The target is a bacterial HD domain-containing protein.

Target sequence: MDQHGMLGHIMDHCIEVAKVALFLSNELNKRGQKIDLNLVEASSLLHDLTKTLCLKTKEDHAKTGAVVLKALGYVRVGEVVGEHVHLSRERDPFVISEEEVVNYADKRVRHDRIVSLDERFIDLIDRYGKDARAQQRIESLRGETFTVEAKIFSVLGIDPDALEELIR

Starting minibinder: MSKEEILKMLLSVQKVILKALKETDDPEAKKNLREEFVNVMELAKYIGGEEFLNDPEFQKMMKEFKKV

This is the structural model for those sequences.
């Protein structure tokens, strides 16, 4: 019944993503990063903008949402939203960006609950892995996301599995 | 970005959705656009609280939404 982030409680999902992203950003800033908290919050709340529209049109909702936000004058929010599914650029290994935090936070939330990356990607393969190409793309994305997790949590010095307990 | 700036952004997005609703004839596209409008509305209520529900621009937009 519940198609997470699509037909049901997109708002609940985006709020939980914002909580995770803000927690990570605050902790990273304590350790020398310079993440814009307001940008992270706005981008997290709006990251699934246009998602229901893109189901029919086959358009990438991250790209479409980014186009809408940029057209309205919210360029940086649009840039972060545009990267929330797939990080398209090489990043400085020592600087954690708003794009990386929001992208990662989105993968740690299923519906309105914090989950492991393993659980999240099992869910994504179930819902979107219709053939071998789709499964391979999701598996490649999984590998990229674990790399981002290692990058973030090496700075934080905490176990990624402790995330839910630390936020709650 | 301040809370007020985020709310202005959400209202701007809703105006774009309303324009699209008035310009499309496809019933499934209209259904999806209505769902997007409601999702953005719920985010605005979450951020702005009860005070935002009394905003004249929001009220005008809700009247327009009910017509489409």
């Amino acid at each position: 019944m519940d198609q997470h982030g699509m037909l049901g409680h997109i708002m609940d999902h985006c709020i939980e993503v914002a909580k995770v992203a803000l927690f990570l950003s605050n902790e990273l800033n304590k350790r020398g990063q310079k993440i814009d908290l307001n940008l992270v919050e706005a981008s997290s709340l709006l990251h699934d903008l246009t998602k229901t529209l893109c189901l029919k049109t086959k358009e990438d909702h991250a790209k479409t949402g980014a186009v809408v936000l940029k057209a309205l004058g919210y360029v940086r929010v649009g840039e972060v939203v545009g990267e929330h599914v797939h990080l398209s650029r090489e990043r400085d290994p020592f600087v954690i960006s708003e794009e990386e935090v929001v992208n990662y936070a989105d993968k740690r939330v299923r519906h309105d609950r914090i989950v492991s990356l393993d659980e999240r990607f099992i869910d994504l393969i179930d819902r979107y892995g219709k053939d071998a190409r789709a499964q391979q793309r999701i598996e490649s994305l999984r590998g990229e996301t674990f790399t981002v997790e290692a990058k973030i949590f090496s700075v934080l010095g905490i176990d990624p599995d402790a995330l839910e307990e630390l936020i709650r | 970005m301040s809370k007020e700036e985020i709310l202005k952004m959400l209202l701007s997005v809703q105006k774009v959705i309303l324009k699209a609703l008035k310009e499309t004839d496809d019933p499934e596209a209209k259904k999806n656009l209505r769902e997007e409008f409601v999702n953005v509305m719920e985010l605005a209520k979450y951020i702005g609280g009860e005070e935002f529900l009394n905003d004249p621009e929001f009220q005008k937009m809700m009247k327009e939404f009910k017509k489409v």

Every structure and binding outcome here is computed, not measured.

The first design changes binder Met9 to Leu and Glu36 to Gln, and modeling suggests that affinity is retained. Leu9 keeps target Leu46 and trades Leu69, Tyr74 and Val77 for Leu72. Gln36 still lies against target Thr52 and Leu53 but loses the glutamate's hydrogen bonds to the Thr50–Thr52 stretch. The binder settles differently, with no net benefit, so the starting design remains the parent, the best so far on which changes are made.

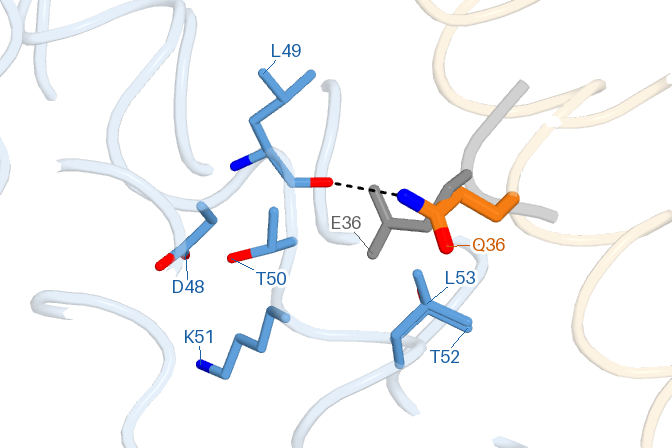
Glu36 to Gln beside target Asp48 through Leu53, with the old side chain gray, the new one orange and target residues blue. Dashes in these pictures mark polar contacts in a single prediction; the discussion ignores those that don't recur across predictions.

The Asn39 to Leu, Tyr46 to Arg mutant should bind just as the parent does. Asn39 only grazes target Ile10, whereas leucine rests on Ile10 and Met11. Arg46 takes over the tyrosine's contact with target Ile15, presumably through its aliphatic stem. Neither change is kept.

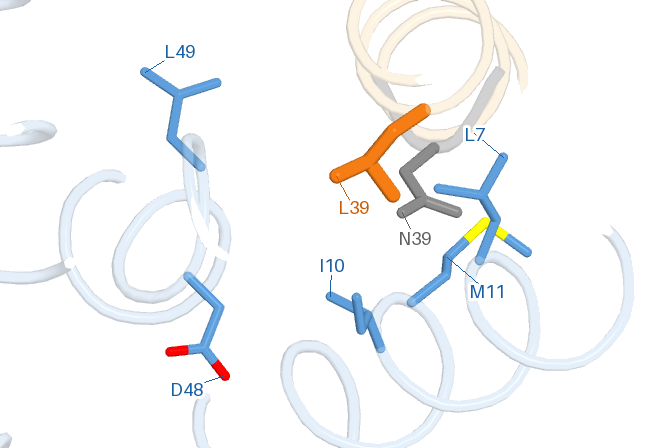
Asn39 to Leu near target Leu7, Ile10 and Met11.

The predicted effect of Met9 to Leu with Ser12 to Asp is neutral. Leu9 gives up target Val77 but holds Leu46, Leu69 and Tyr74, adding a backbone hydrogen bond with the tyrosine. Asp12 stays against target Leu72 and also bonds to Tyr74. These bonds do not displace the parent.

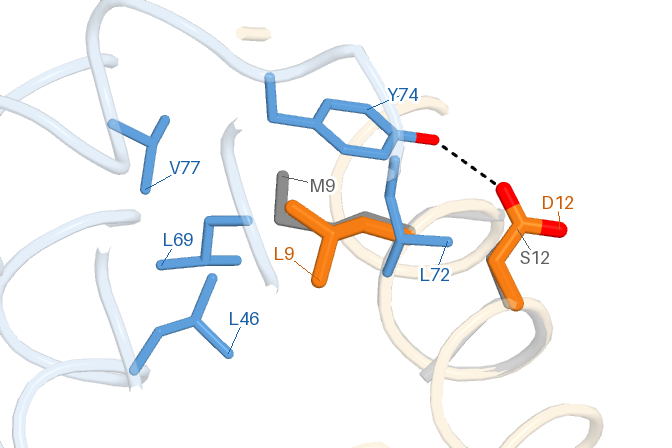
Met9 to Leu and Ser12 to Asp with target Leu46, Leu72 and Tyr74.

Given Met9 to Leu, Glu36 to Gln and Leu43 to Asn, the variant is expected to fall short of the parent. It has no reliable placement on the target. Only Asn43 distinguishes it from the first design, so in this background, giving up the leucine that covers target Met11 and Leu45 appears costly.

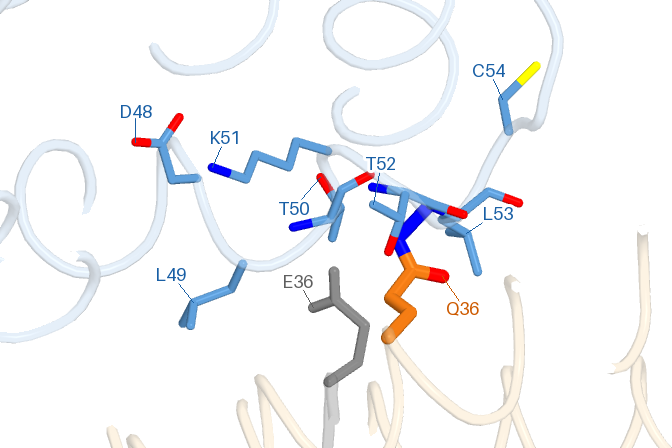
Glu36 to Gln alongside target Asp48 through Cys54.

For Lys8 to Gln, Met9 to Leu and Asn39 to His, the computed consequence is no difference in binding. Position 8 still only brushes target Tyr74, and Leu9 again loses Val77. His39 reaches target Leu7 and Leu49, bonding to the latter's backbone, but binder Val13 and Asn32 lose contacts, perhaps cancelling any gain.

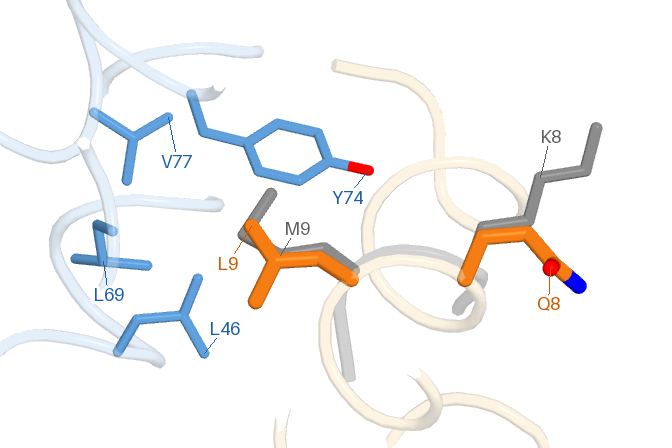
Met9 to Leu and Lys8 to Gln near target Leu46, Leu69 and Tyr74.

Glu35 to Leu with Asn39 to Glu seems not to matter for predicted binding. In the parent, these positions lie against target Leu7 and just within reach of Ile10, respectively. The variant cannot be placed with confidence, so contacts cannot explain the tie.

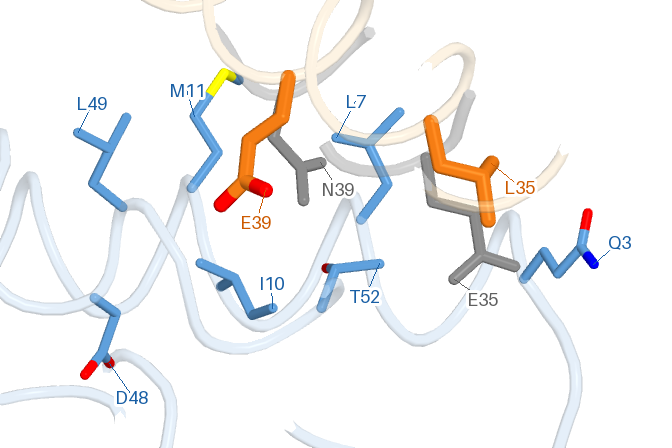
Asn39 to Glu and Glu35 to Leu near target Leu7, Ile10 and Met11.

With Lys3 to Arg and Val16 to Phe, modeling suggests that the binder gains affinity. Lys3 has no consistent partner, while arginine forms a salt bridge with target Glu41. Val16 hardly reaches target Leu72, but the larger ring covers both Val68 and Leu72. Either could contribute, and this design becomes the parent.

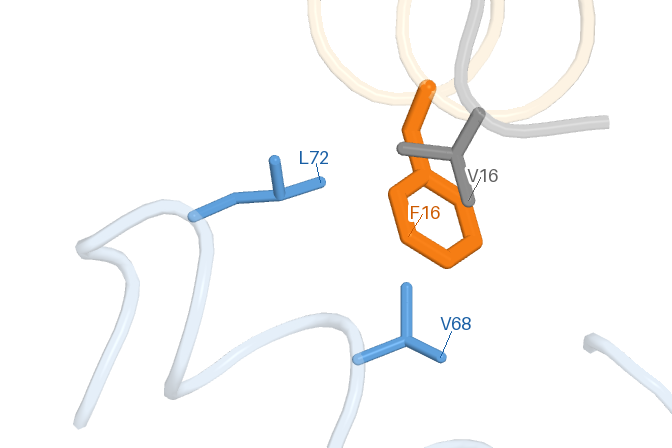
Val16 to Phe opposite target Val68 and Leu72.

The Met9 to His, Leu10 to Ala, Lys31 to Leu mutant should bind far less avidly than the parent. No convincing complex emerges. Lys31 has no steady partner to lose, but Met9 sits among target Ala42, Leu46, Tyr74 and Val77, and Leu10 also covers Leu46. A polar ring beside a shortened side chain probably serves this greasy patch poorly.

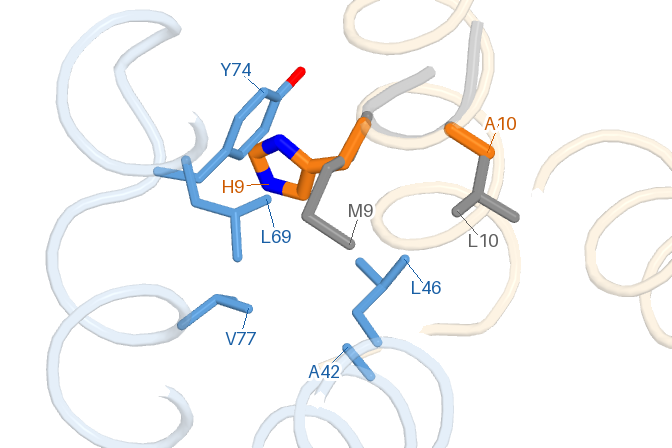
Met9 to His and Leu10 to Ala, overlaid on the parent's pose near target Ala42, Leu46 and Tyr74.

The predicted effect of Ser12 to Asp, Glu28 to Asp and Leu43 to Asn is an improvement. Asp12 turns a glancing contact with target Tyr74 into a hydrogen bond, and Asp28 preserves the salt bridge to target Lys56. Asn43 stays against target Leu45 and now bonds to its backbone. Asn43 looked harmful earlier, so its value apparently depends on context. All three changes carry forward.

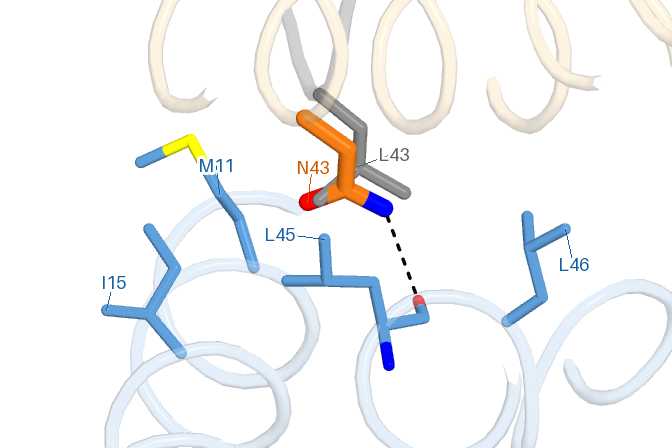
Leu43 to Asn near target Met11, Leu45 and Leu46.

Given Met9 to Glu, Asn39 to Met and Ile47 to Leu, the variant is expected to bind far more weakly than the parent. Its position on the target is uncertain. Asn39 has only faint contacts to lose, and leucine resembles Ile47, which meets target Glu41 and Leu45. My main suspect is the charge placed in Met9's hydrophobic site, though it is not tested alone.

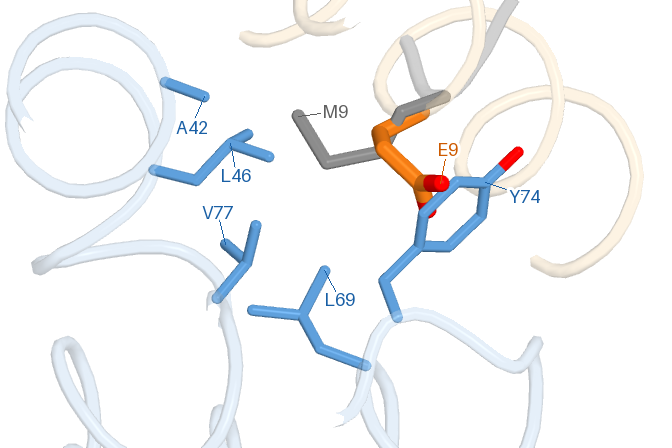
Met9 to Glu, overlaid on the parent's pose among target Leu46, Tyr74 and Val77.

Ile6 to Met with Met9 to Leu brings a computed gain in binding. Position 6 keeps target Asn38 and exchanges Ala42 for Glu41. Leu9 also leaves Ala42, but retains Leu46, Val77 and the backbone bond with Tyr74. The gain comes despite binder Arg3 losing its salt bridge. Leu9 has brought no evident benefit before, so Met6 or the combination may be responsible. This is the new parent.

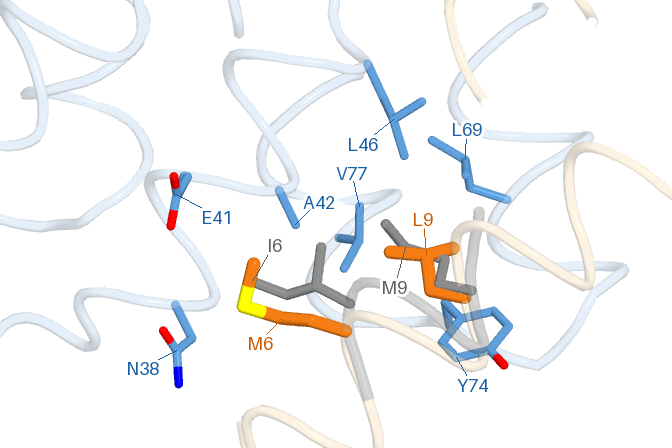
Met9 to Leu and Ile6 to Met along target Asn38, Glu41, Leu46 and Tyr74.

Leu10 to Phe, Ala29 to Ile and Ile47 to Gly together seem to help predicted binding. Phe10 spans target Leu45 and Leu46, where leucine meets only Leu46. Ile29 just reaches target Leu53, and position 47 is marginal before and after. Binder Val40 also settles onto Leu46. Fuller burial of these target leucines is a plausible explanation, and all three changes are kept.

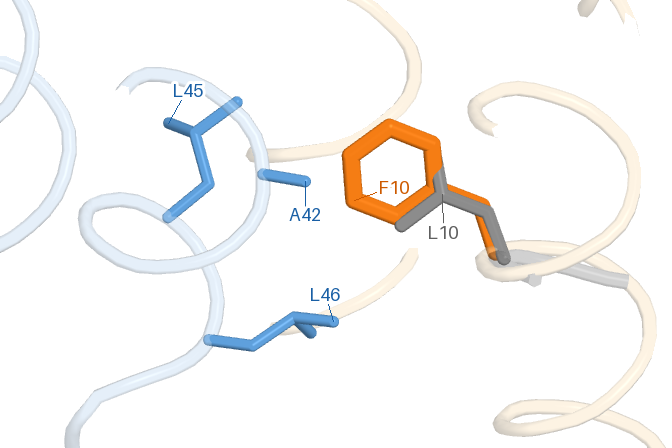
Leu10 to Phe beside target Ala42, Leu45 and Leu46.

With Arg3 to Leu and Glu36 to Asp, modeling suggests that the binder loses affinity. Position 3 merely skims target Asn38 either way. Asp36 keeps the hydrogen bond to target Thr52 but no longer lies against Thr50, so it may be too short for this loop. Losing the arginine's charge could also matter.

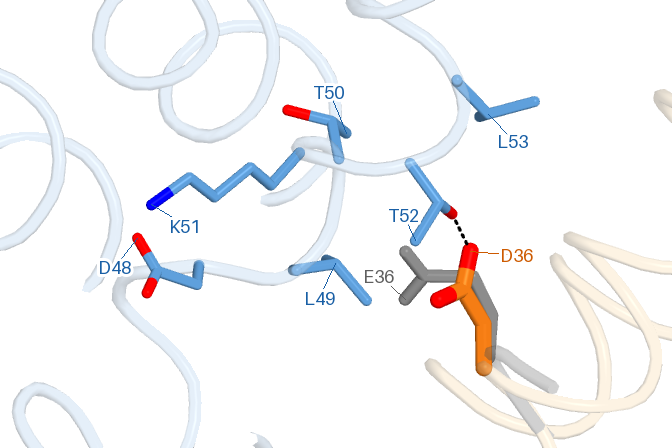
Glu36 to Asp beside target Thr50, Lys51 and Thr52.

The Glu5 to Ala, Phe16 to Leu mutant should bind about as well as the parent, which stays. Position 5 remains at the fringe of target Tyr74. Leu16 keeps target Leu72 but loses Val68, suggesting that the aromatic ring is not essential here.

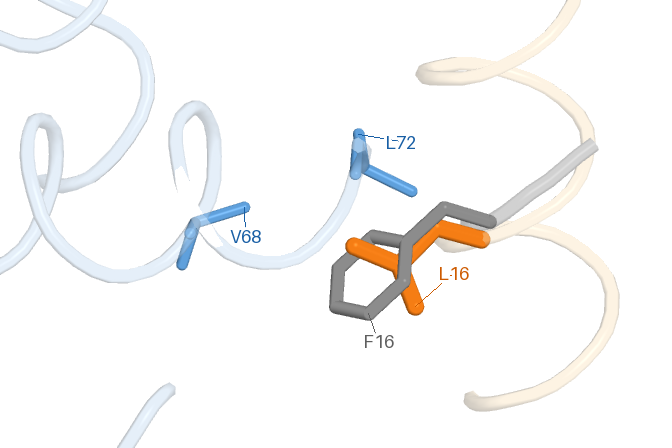
Phe16 to Leu opposite target Val68 and Leu72.

The predicted effect of Leu9 to Ser, Ile17 to Val and Tyr46 to Asn is a large reduction in binding. No dependable pose is found. Ile17 scarcely meets target Leu49, but Leu9 covers Leu46, Tyr74 and Val77, and Tyr46 covers Ile15, Lys19 and Leu45. Small polar replacements probably leave both patches poorly buried.

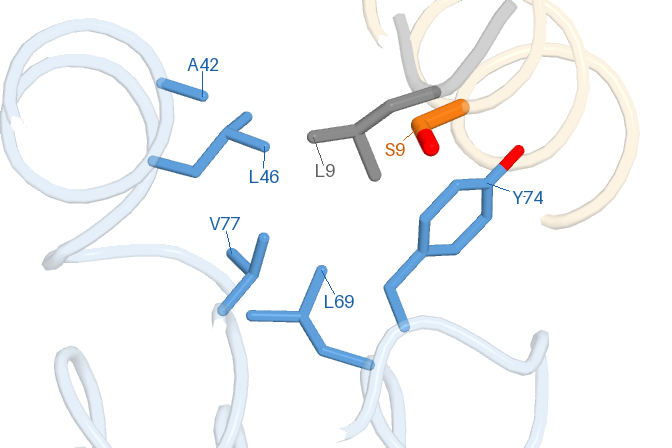
Leu9 to Ser, overlaid on the parent's pose among target Leu46, Tyr74 and Val77.

Given Lys31 to Glu and Asn32 to Ala, the variant is expected to surpass the parent. Asn32 meets only target Thr52, whereas the smaller alanine nestles against Thr52, Leu53 and Lys56, and binder Ile29 now rests on Leu53. The binder's second helix may be sitting closer. Glu31, unlike the lysine, lightly touches target Gln3 and Lys56, and its charge should suit Lys56 better. Both changes pass into the parent.

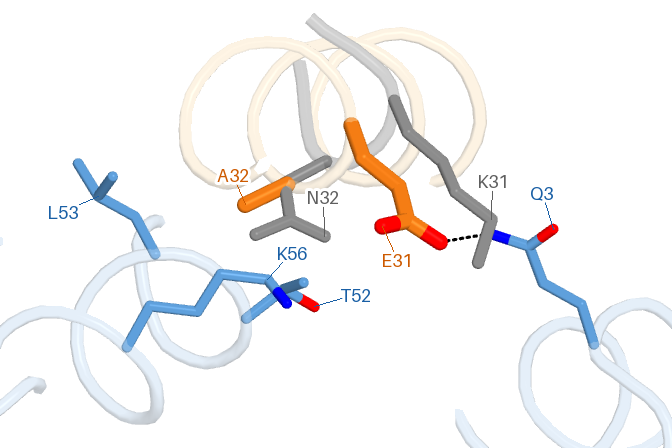
Asn32 to Ala and Lys31 to Glu near target Thr52, Leu53 and Lys56.

Lys15 to Arg, Glu36 to Gln and Met61 to Leu make no computed difference to binding. Positions 15 and 61 stay clear of the target. Glu36 bonds to the target backbone from Thr50 through Leu53, and Gln36 instead bonds to that of Leu49 and Leu53. Glutamine is again tolerated, hinting that length and hydrogen bonding matter more than charge.

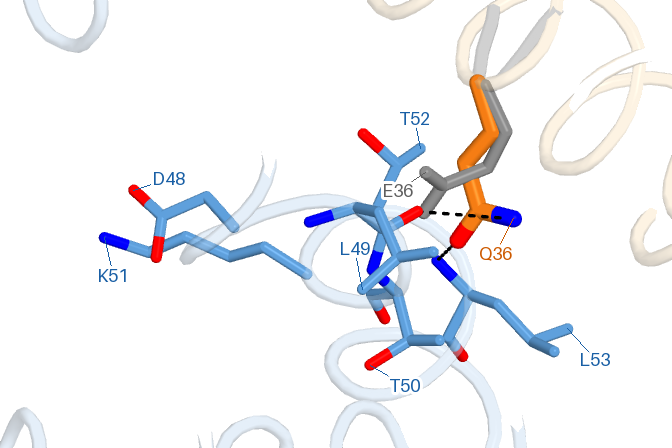
Glu36 to Gln against target Leu49, Thr50 and Leu53.

Lys15 to Arg with Glu35 to Asp appears to leave predicted binding unchanged. Arg15 again finds no partner. Asp35 trades the glutamate's contact with target Thr52 for a hydrogen bond to Gln3, apparently an even exchange, and the parent stands.

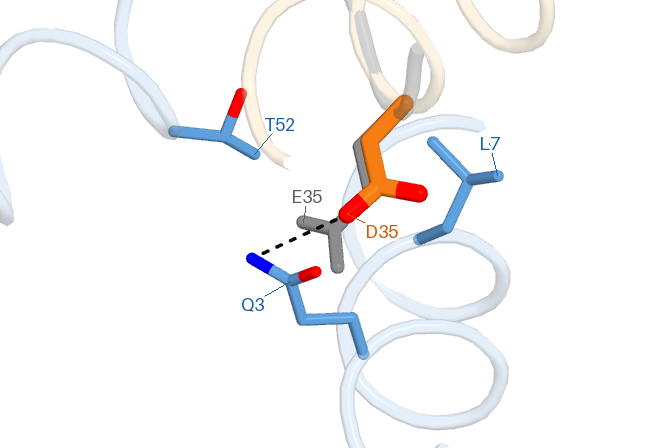
Glu35 to Asp near target Gln3, Leu7 and Thr52.

With Leu9 to Tyr and Asp12 to Leu, modeling suggests that the binder loses a great deal of affinity. Tyr9 keeps the leucine's neighbors and adds target Leu69, bonding to its backbone, but loses the backbone bond with Tyr74. Leu12 abandons the aspartate's bond to Tyr74 and hardly reaches Leu72. Those lost bonds or the tyrosine's bulk may be responsible, though the contacts do not fully explain so large a drop.

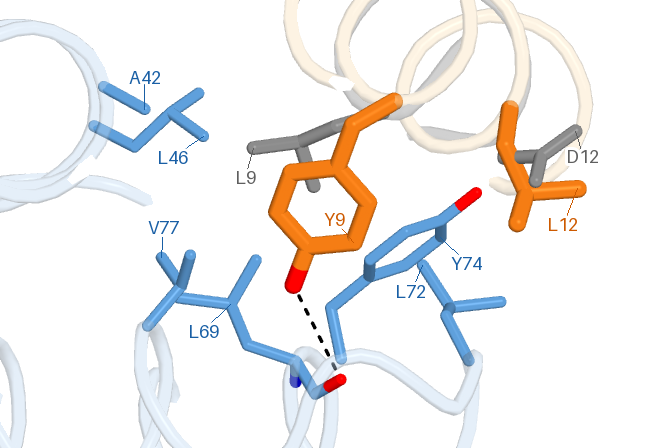
Leu9 to Tyr and Asp12 to Leu near target Leu69, Leu72 and Tyr74.

The best design overall is the one that introduces Glu31 and Ala32, inheriting Arg3, Met6, Leu9, Phe10, Asp12, Phe16, Asp28, Ile29, Asn43 and Gly47. It is predicted to bind far better than the start, with a confidently modeled interface.

Final sequence: MSREEMLKLFLDVQKFILKALKETDDPDIKEALREEFVNVMENAKYGGGEEFLNDPEFQKMMKEFKKV

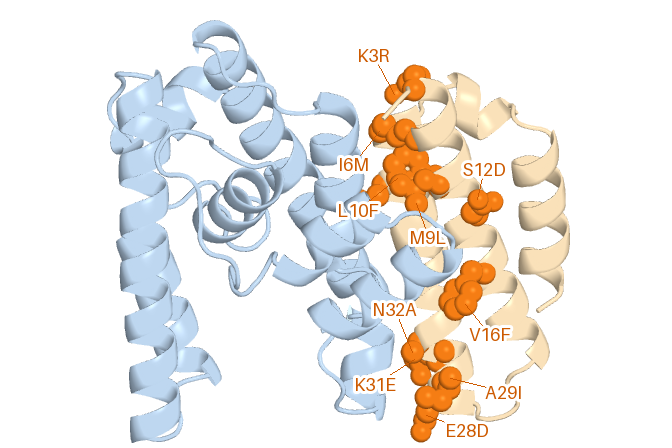
The final complex, with the target pale blue, the binder pale orange and side chains that differ from the start as orange spheres.

On the binder's first helix, the predictions favor leucine or methionine at position 9, against target Leu46, Tyr74 and Val77. Every design with histidine, glutamate, serine or tyrosine there fares far worse, although always alongside other changes. Around it, they favor methionine at 6 against target Asn38, Glu41 and Ala42, a large hydrophobe at 10 over Leu45 and Leu46, aspartate at 12 bonding to Tyr74, and phenylalanine or leucine at 16 on Leu72.

On the second helix, they favor isoleucine at 29 and a small residue at 32 against target Leu53, with acidic residues near Lys56. Position 36 suits glutamate or glutamine, long enough to bond with the backbone around target Thr50 to Leu53. Asparagine at 43 can bond to the backbone of target Leu45, depending on context, and position 46 suits a large side chain over Ile15, while 35 and 39 look permissive. The models argue for avoiding charged or small polar residues at position 9 and, more tentatively, shorter side chains at 10, 36 and 46.